Mutating a nanobody against a bacterial MIP18 family-like protein

The target was a bacterial MIP18 family-like domain-containing protein.

Target sequence, possibly a single domain of the protein: MSDKLPEEVIPLAESGGERQPEAKRTDGKSHVDSAPGDTTDLLKESVVAALKTVYDPEIPVNIYELGLIYNIIIDEDQNVHVDMTLTSPACPAAQELPAAARRSIEHIQEVKSAHIEIVFDPPWGPDKMSDVAKVELGFM

Starting nanobody, numbered sequentially rather than by an antibody scheme: EVQLVESGGGLVQAGESLRLSCAASGSISGSNYAGWYRQPPGKQREGVAAIIARVGTIYAESVKGRFAISKANAKNTVYLQMNSLRPEDTAVYYCKVTRSDRQYWGQGTQVTVSS

Predicted starting complex, target first:
Amino acid sequence: MSDKLPEEVIPLAESGGERQPEAKRTDGKSHVDSAPGDTTDLLKESVVAALKTVYDPEIPVNIYELGLIYNIIIDEDQNVHVDMTLTSPACPAAQELPAAARRSIEHIQEVKSAHIEIVFDPPWGPDKMSDVAKVELGFM
Amino acid sequence: EVQLVESGGGLVQAGESLRLSCAASGSISGSNYAGWYRQPPGKQREGVAAIIARVGTIYAESVKGRFAISKANAKNTVYLQMNSLRPEDTAVYYCKVTRSDRQYWGQGTQVTVSS
Repeated sequence: MSDKLPEEVIPLAESGGERQPEAKRTDGKSHVDSAPGDTTDLLKESVVAALKTVYDPEIPVNIYELGLIYNIIIDEDQNVHVDMTLTSPACPAAQELPAAARRSIEHIQEVKSAHIEIVFDPPWGPDKMSDVAKVELGFM
Repeated sequence: EVQLVESGGGLVQAGESLRLSCAASGSISGSNYAGWYRQPPGKQREGVAAIIARVGTIYAESVKGRFAISKANAKNTVYLQMNSLRPEDTAVYYCKVTRSDRQYWGQGTQVTVSS
């Protein structure tokens, strides 16, 4: 139970398609169906929920729906590693947003540690936003 | 604090063009979100076009290919070029800019498109 945190990379597809990790690209069961014994997916869901509480200060959408989260890896020791981007490299929130994301994940009881890596490749664009984000902005 | 003033609205015939302007009282060069919204008669406000993160634009499907948003930072102004106007584009148009967790809205400008 506590050691059921396999190294799992869950790709964040821009079109709302939650594909299996790059190493396992078959049909996504937990994202459309949950299989028994997928407790790592439950922790991943908690991490996603935590990230959804963090909002961009200038675009009124949470960072997950905005498409800023490129990768989430949870290792077998329950350390969380997130690849996150910013809407601009010169963003005034460039230090505060990753810190808020890290803290939101660290508040999860099962999480041992959280590390946010800022990446700029691929560059962020509006095509990374989910339909939920577009609804929140009033475009759908 | 930023104040926004829209102008350029009016009454036009279907098929004609209008250009809306949104003049800001302060610099908007650092804003990551600037956009146009509209409220048609008896309906809720809806997004029309936005410049996001200084690098991208988003458009409502109903205006794609007909409307173009732009920003002139030297003039602290956001523009909406509206071409091939249709009666369903009739609405009050509002400018929105976000700075430092604060959302700023203009007073609105009326656009009426007659058939």

All structures and binding effects described here were computed, and none was measured.

Mutant 1. K96M replaced a CDR3 lysine that only grazed target P60. The modelled interface improved, and this mutant became the current lead. Methionine made no lasting contact with the target, so contacts do not explain the gain, although removing a charge beside a nonpolar proline may have helped.

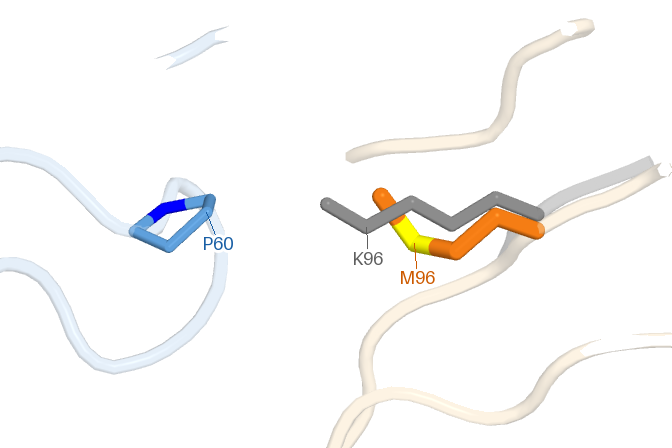
K96M near target P60, with the old side chain in gray, the new one in orange and target residues in blue. Throughout, dashed lines are the polar contacts of just the one model drawn; the text follows the consensus of the predictions, so the two can differ.

Mutant 2. I58M changed a CDR2 isoleucine that rested against target P126, M129 and F139. The modelled interface was essentially unchanged, and the mutation was not kept. Methionine gave up P126 but held M129 and F139, suggesting that this hydrophobic patch accepts more than one side-chain shape.

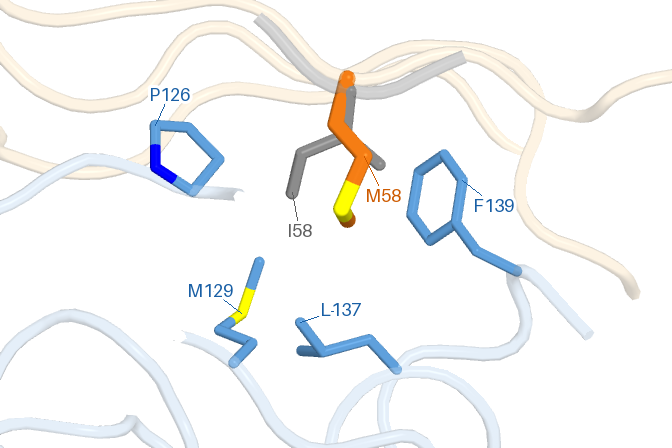
I58M with target P126, M129, L137 and F139.

Mutant 3. T98K replaced a CDR3 threonine that lay against target E58 and hydrogen-bonded to its side chain and backbone. By the model, the mutant was far less likely to bind, and it was discarded. No reliable pose emerged. Lysine might seem a natural partner for glutamate, but its long, charged side chain probably could not fit this close-set site.

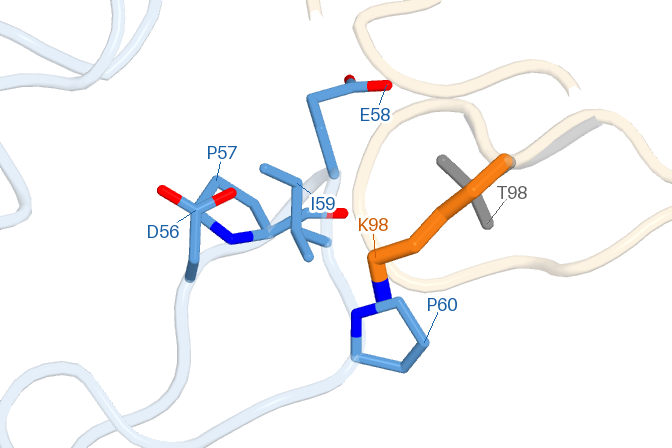
T98K laid onto the earlier design's pose, with target residues D56 through P60.

Mutant 4. A53G/G56N/I58L altered CDR2, where A53 had no stable target contact, G56 brushed target P126, and I58 met target P126, M129 and F139. The modelled interface improved, making this the current lead. The pose shifted: N56 now packed against target W124 and P126, L58 retained M129 and F139, and G53 made no steady contact. Adding a side chain at 56 plausibly covered more target surface, but the joint change left the credit unassigned.

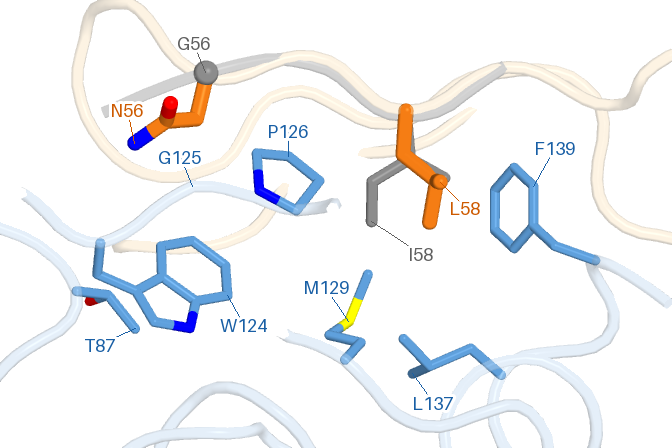
I58L and G56N, with the old binder laid onto the new pose, near target W124, P126, M129 and F139.

Mutant 5. N32R/I52L/N56V spanned CDR1 and CDR2. Binder N32 had packed against target E58 and hydrogen-bonded to E58 and T87, I52 had touched target I59 and W124, and N56 had touched W124 and P126. The modelled interface deteriorated sharply, so the current lead stood. R32 preserved the asparagine's contacts and added a salt bridge to target D56, while binder Y33 reached target P60. However, both L52 and V56 lost W124. Leaving that tryptophan may have outweighed the gains, though no mutation was isolated.

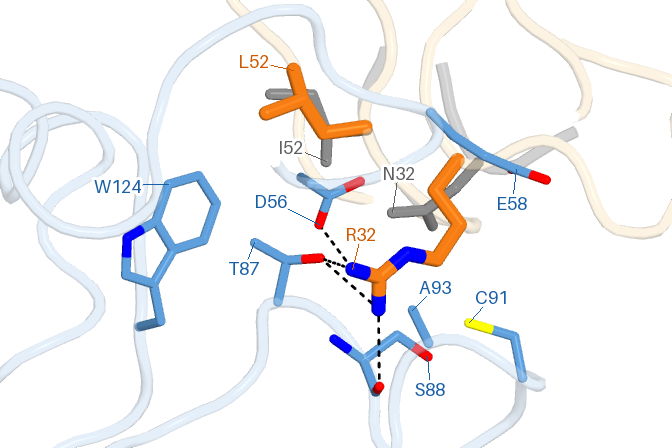
N32R and I52L with target D56, E58, T87 and W124.

Mutant 6. Y33K/L58I/T98S involved all three CDRs. Binder Y33 had leaned on target I59 and L137, L58 on target M129 and F139, and T98 had both packed and hydrogen-bonded at target E58. Binding became much less likely by the model, and the mutant was dropped. Its pose was too uncertain to assign contacts. Y33K was the chief suspect, since it put a charge where an aromatic ring had met hydrophobic side chains, whereas the other mutations were conservative.

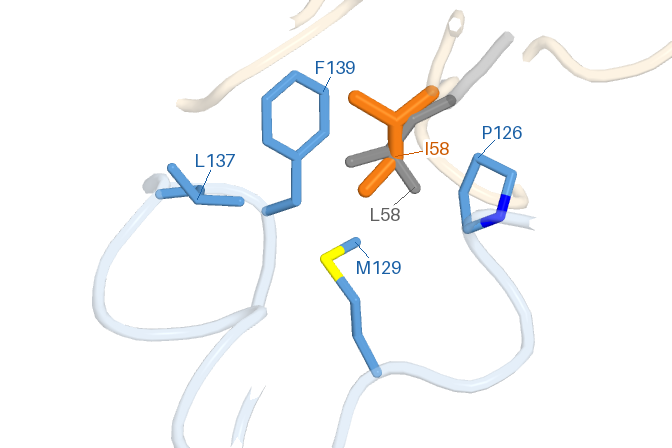
L58I with target P126, M129, L137 and F139.

Mutant 7. G30S/N32K/Y33F was confined to CDR1. Binder G30 had skimmed target E58 and P92, N32 had engaged E58 and T87, and Y33 had met I59 and L137. The model rated the mutant about level with the current lead, which was retained. S30 still skimmed E58, and F33 kept the tyrosine's partners. K32 maintained the hydrogen bonds, added packing against target D56 and I59, and formed a salt bridge with D56. That ion pair brought no evident net benefit, perhaps because pairing charges requires stripping water from them.

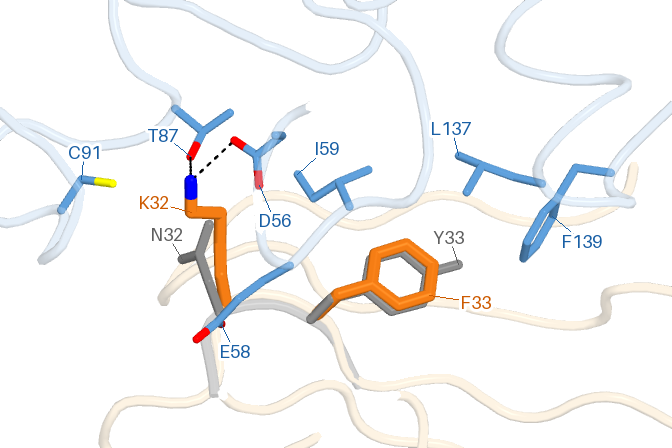
N32K and Y33F with target D56, E58, I59, T87 and L137.

Mutant 8. N56D/L58I/T98N changed the binder residues that met, respectively, target W124 and P126, target M129 and F139, and target E58. The modelled interface deteriorated, and the mutations were set aside. I58 added target P126, and N98 kept its hydrogen bond to the E58 backbone while reaching target P60. The binder's new D56, however, lost W124. As in mutant 5, departure from this tryptophan accompanied a setback, though it was not shown to be the cause.

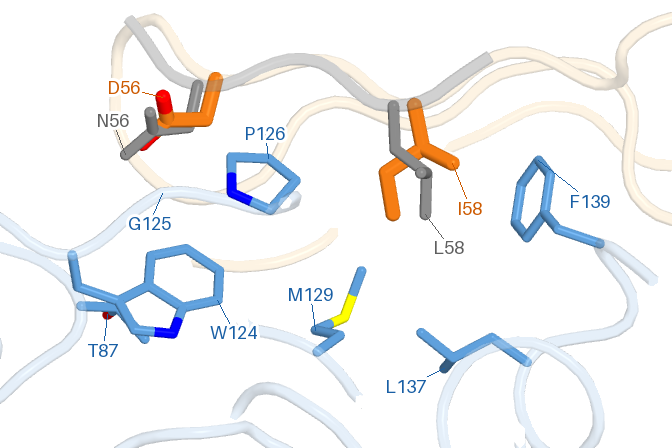
L58I and N56D with target W124, P126, M129 and F139.

Mutant 9. N32K alone replaced the asparagine that packed against target E58 and hydrogen-bonded to E58 and T87. The predicted likelihood of binding hardly moved, and N32 stayed. This time lysine merely lay against E58, without the hydrogen bonds or the salt bridge of mutant 7. Those polar contacts therefore appeared dispensable.

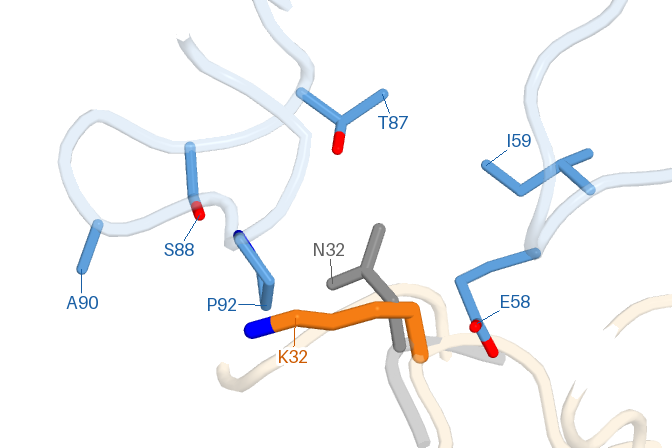
N32K with target E58, I59, T87 and P92.

Mutant 10. I52Y replaced the CDR2 isoleucine seated against target I59 and W124. The mutant was far less likely to bind, by the model, and was rejected. Tyrosine reached the same partners, but elsewhere binder N32 lost its hydrogen bond to target T87, T98 its packing against E58, and D101 its packing against P57. The larger ring probably acted as a wedge, holding the other loops away from the target.

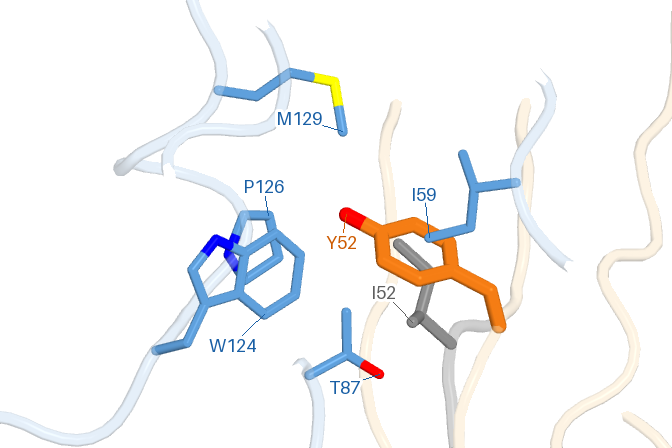
I52Y with target I59, T87, W124, P126 and M129.

Mutant 11. L58I restored the original residue where leucine touched target M129 and F139. The modelled interface held steady, so leucine remained. Isoleucine kept both partners and added target P126. Their near equivalence suggested that position 58 drove neither the gain in mutant 4 nor the losses in mutants 6 and 8.

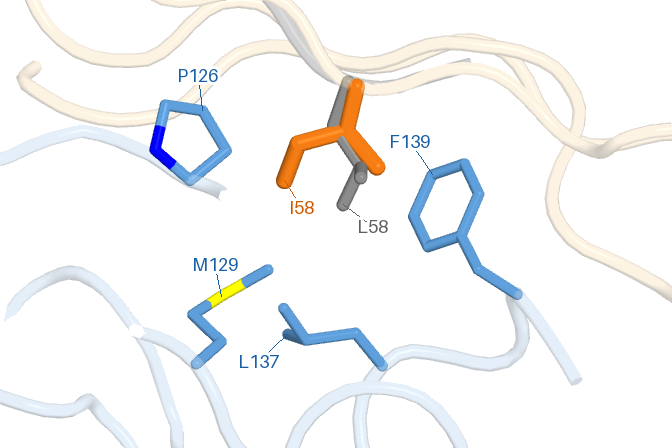
L58I beside target P126, M129, L137 and F139.

Mutant 12. S31A removed the hydroxyl from a CDR1 serine in glancing contact with target E58. This made no appreciable difference to the modelled interface and was not adopted. Alanine touched E58 just as lightly, as would suit a peripheral position.

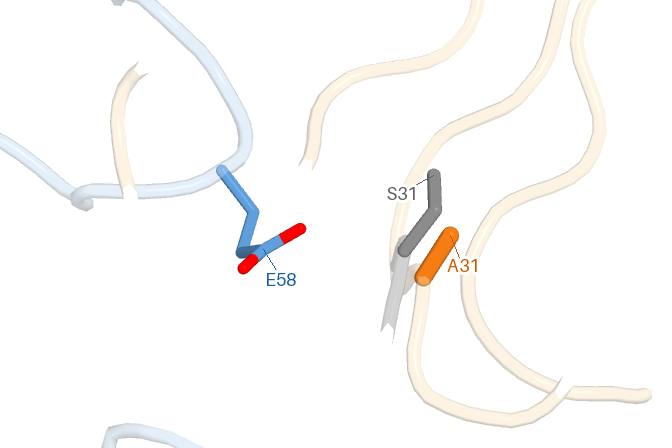
S31A near target E58.

Mutant 13. T98I replaced the threonine that packed against target E58 and hydrogen-bonded to its backbone. By the model, binding was about as likely as before, and the current lead stood. Isoleucine lost the hydrogen bond but packed against both E58 and P60. Nonpolar contact may have compensated, which argued against the missing hydroxyl as the sole reason for the loss in mutant 3.

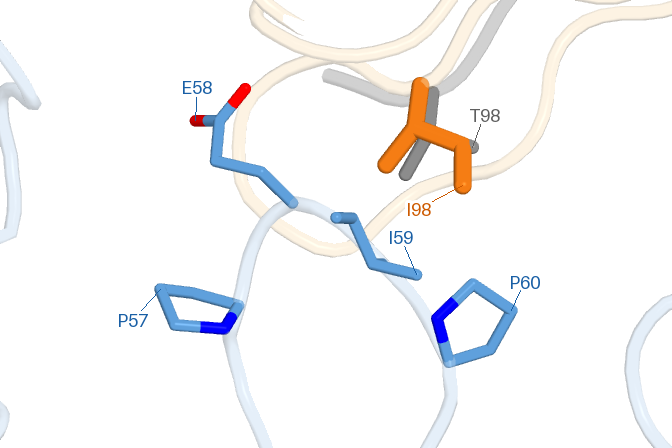
T98I with target P57, E58, I59 and P60.

Mutant 14. Y33F took the hydroxyl off the CDR1 ring lying against target I59 and L137. The modelled interface neither improved nor deteriorated noticeably, and tyrosine was kept. Phenylalanine made the same contacts, implying that the ring supplied the useful interaction.

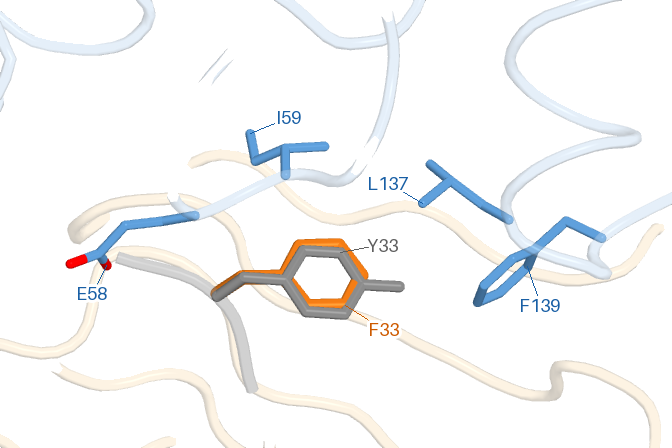
Y33F with target E58, I59, L137 and F139.

Mutant 15. A50V enlarged a CDR2 alanine that touched target F139. The modelled interface improved, and the mutant became the current lead. Valine still met F139, while binder Y33 gained packing against target E58 and P60. The added methyl groups probably filled space beside the phenylalanine and helped seat the tyrosine.

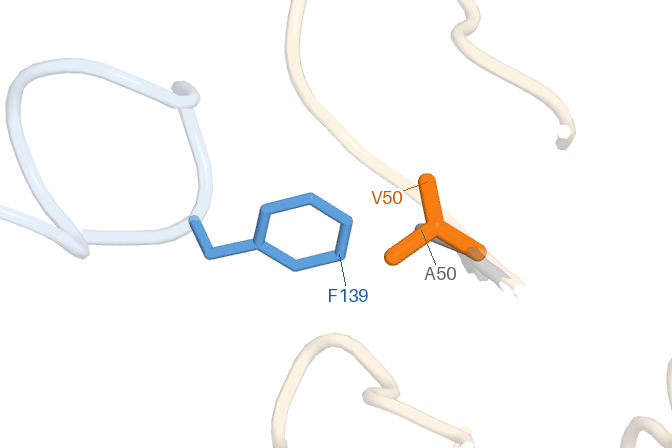
A50V beside target F139.

Mutant 16. T98S trimmed a methyl group from the threonine packed and hydrogen-bonded at target E58. Predicted binding stayed much the same, and the mutation was not carried forward. Serine preserved both interactions, and the backbones of binder Y33 and D101 gained hydrogen bonds to target E58 and the P57 backbone, respectively. The methyl seemed unnecessary, further implicating Y33K in mutant 6, although that mutant came from an earlier lead.

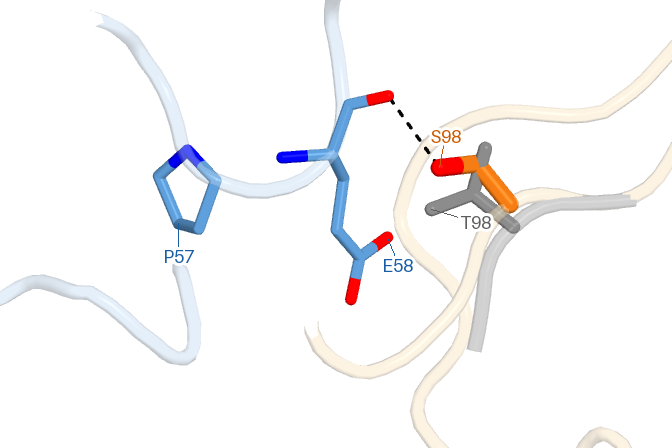
T98S, with the old binder laid onto the new pose, near target P57 and E58.

The best design was mutant 15, carrying A50V/A53G/G56N/I58L/K96M. By the model, it was far more likely to bind than the starting nanobody, and its interface was predicted with confidence.

Final sequence: EVQLVESGGGLVQAGESLRLSCAASGSISGSNYAGWYRQPPGKQREGVAVIIGRVNTLYAESVKGRFAISKANAKNTVYLQMNSLRPEDTAVYYCMVTRSDRQYWGQGTQVTVSS

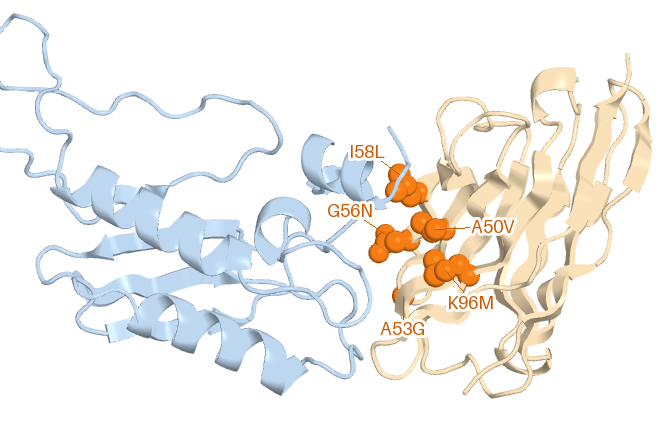
The whole final complex, with the target in pale blue, the binder in pale orange and side chains that differ from the start as orange spheres.

Against this target, the predictions favored closely fitted nonpolar side chains on a largely loop-formed surface. In the binder, that meant valine over alanine at 50 against target F139, isoleucine at 52 against target I59, T87 and W124, and leucine, isoleucine or methionine at 58 against target M129 and F139. Binder 33 suited either aromatic residue tried, tyrosine or phenylalanine, beside target I59. Asparagine at binder 56, introduced together with G53, packed against target W124 and P126 and hydrogen-bonded to the W124 backbone in the final model.

Around target E58, the predictions accepted asparagine or lysine at binder 32 and a compact, uncharged threonine, serine or isoleucine at 98, while preferring methionine to lysine at 96. Binder D101 rested on target P57, and framework Y37 and G47 hydrogen-bonded to the backbone of target L137 and G138, though mutations never tested these positions. The predictions disfavored lysine at 98 and a bulky tyrosine at 52. Less certainly, they warned against lysine at 33 and against losing contact with target W124, and they showed no clear reward for a salt bridge to target D56.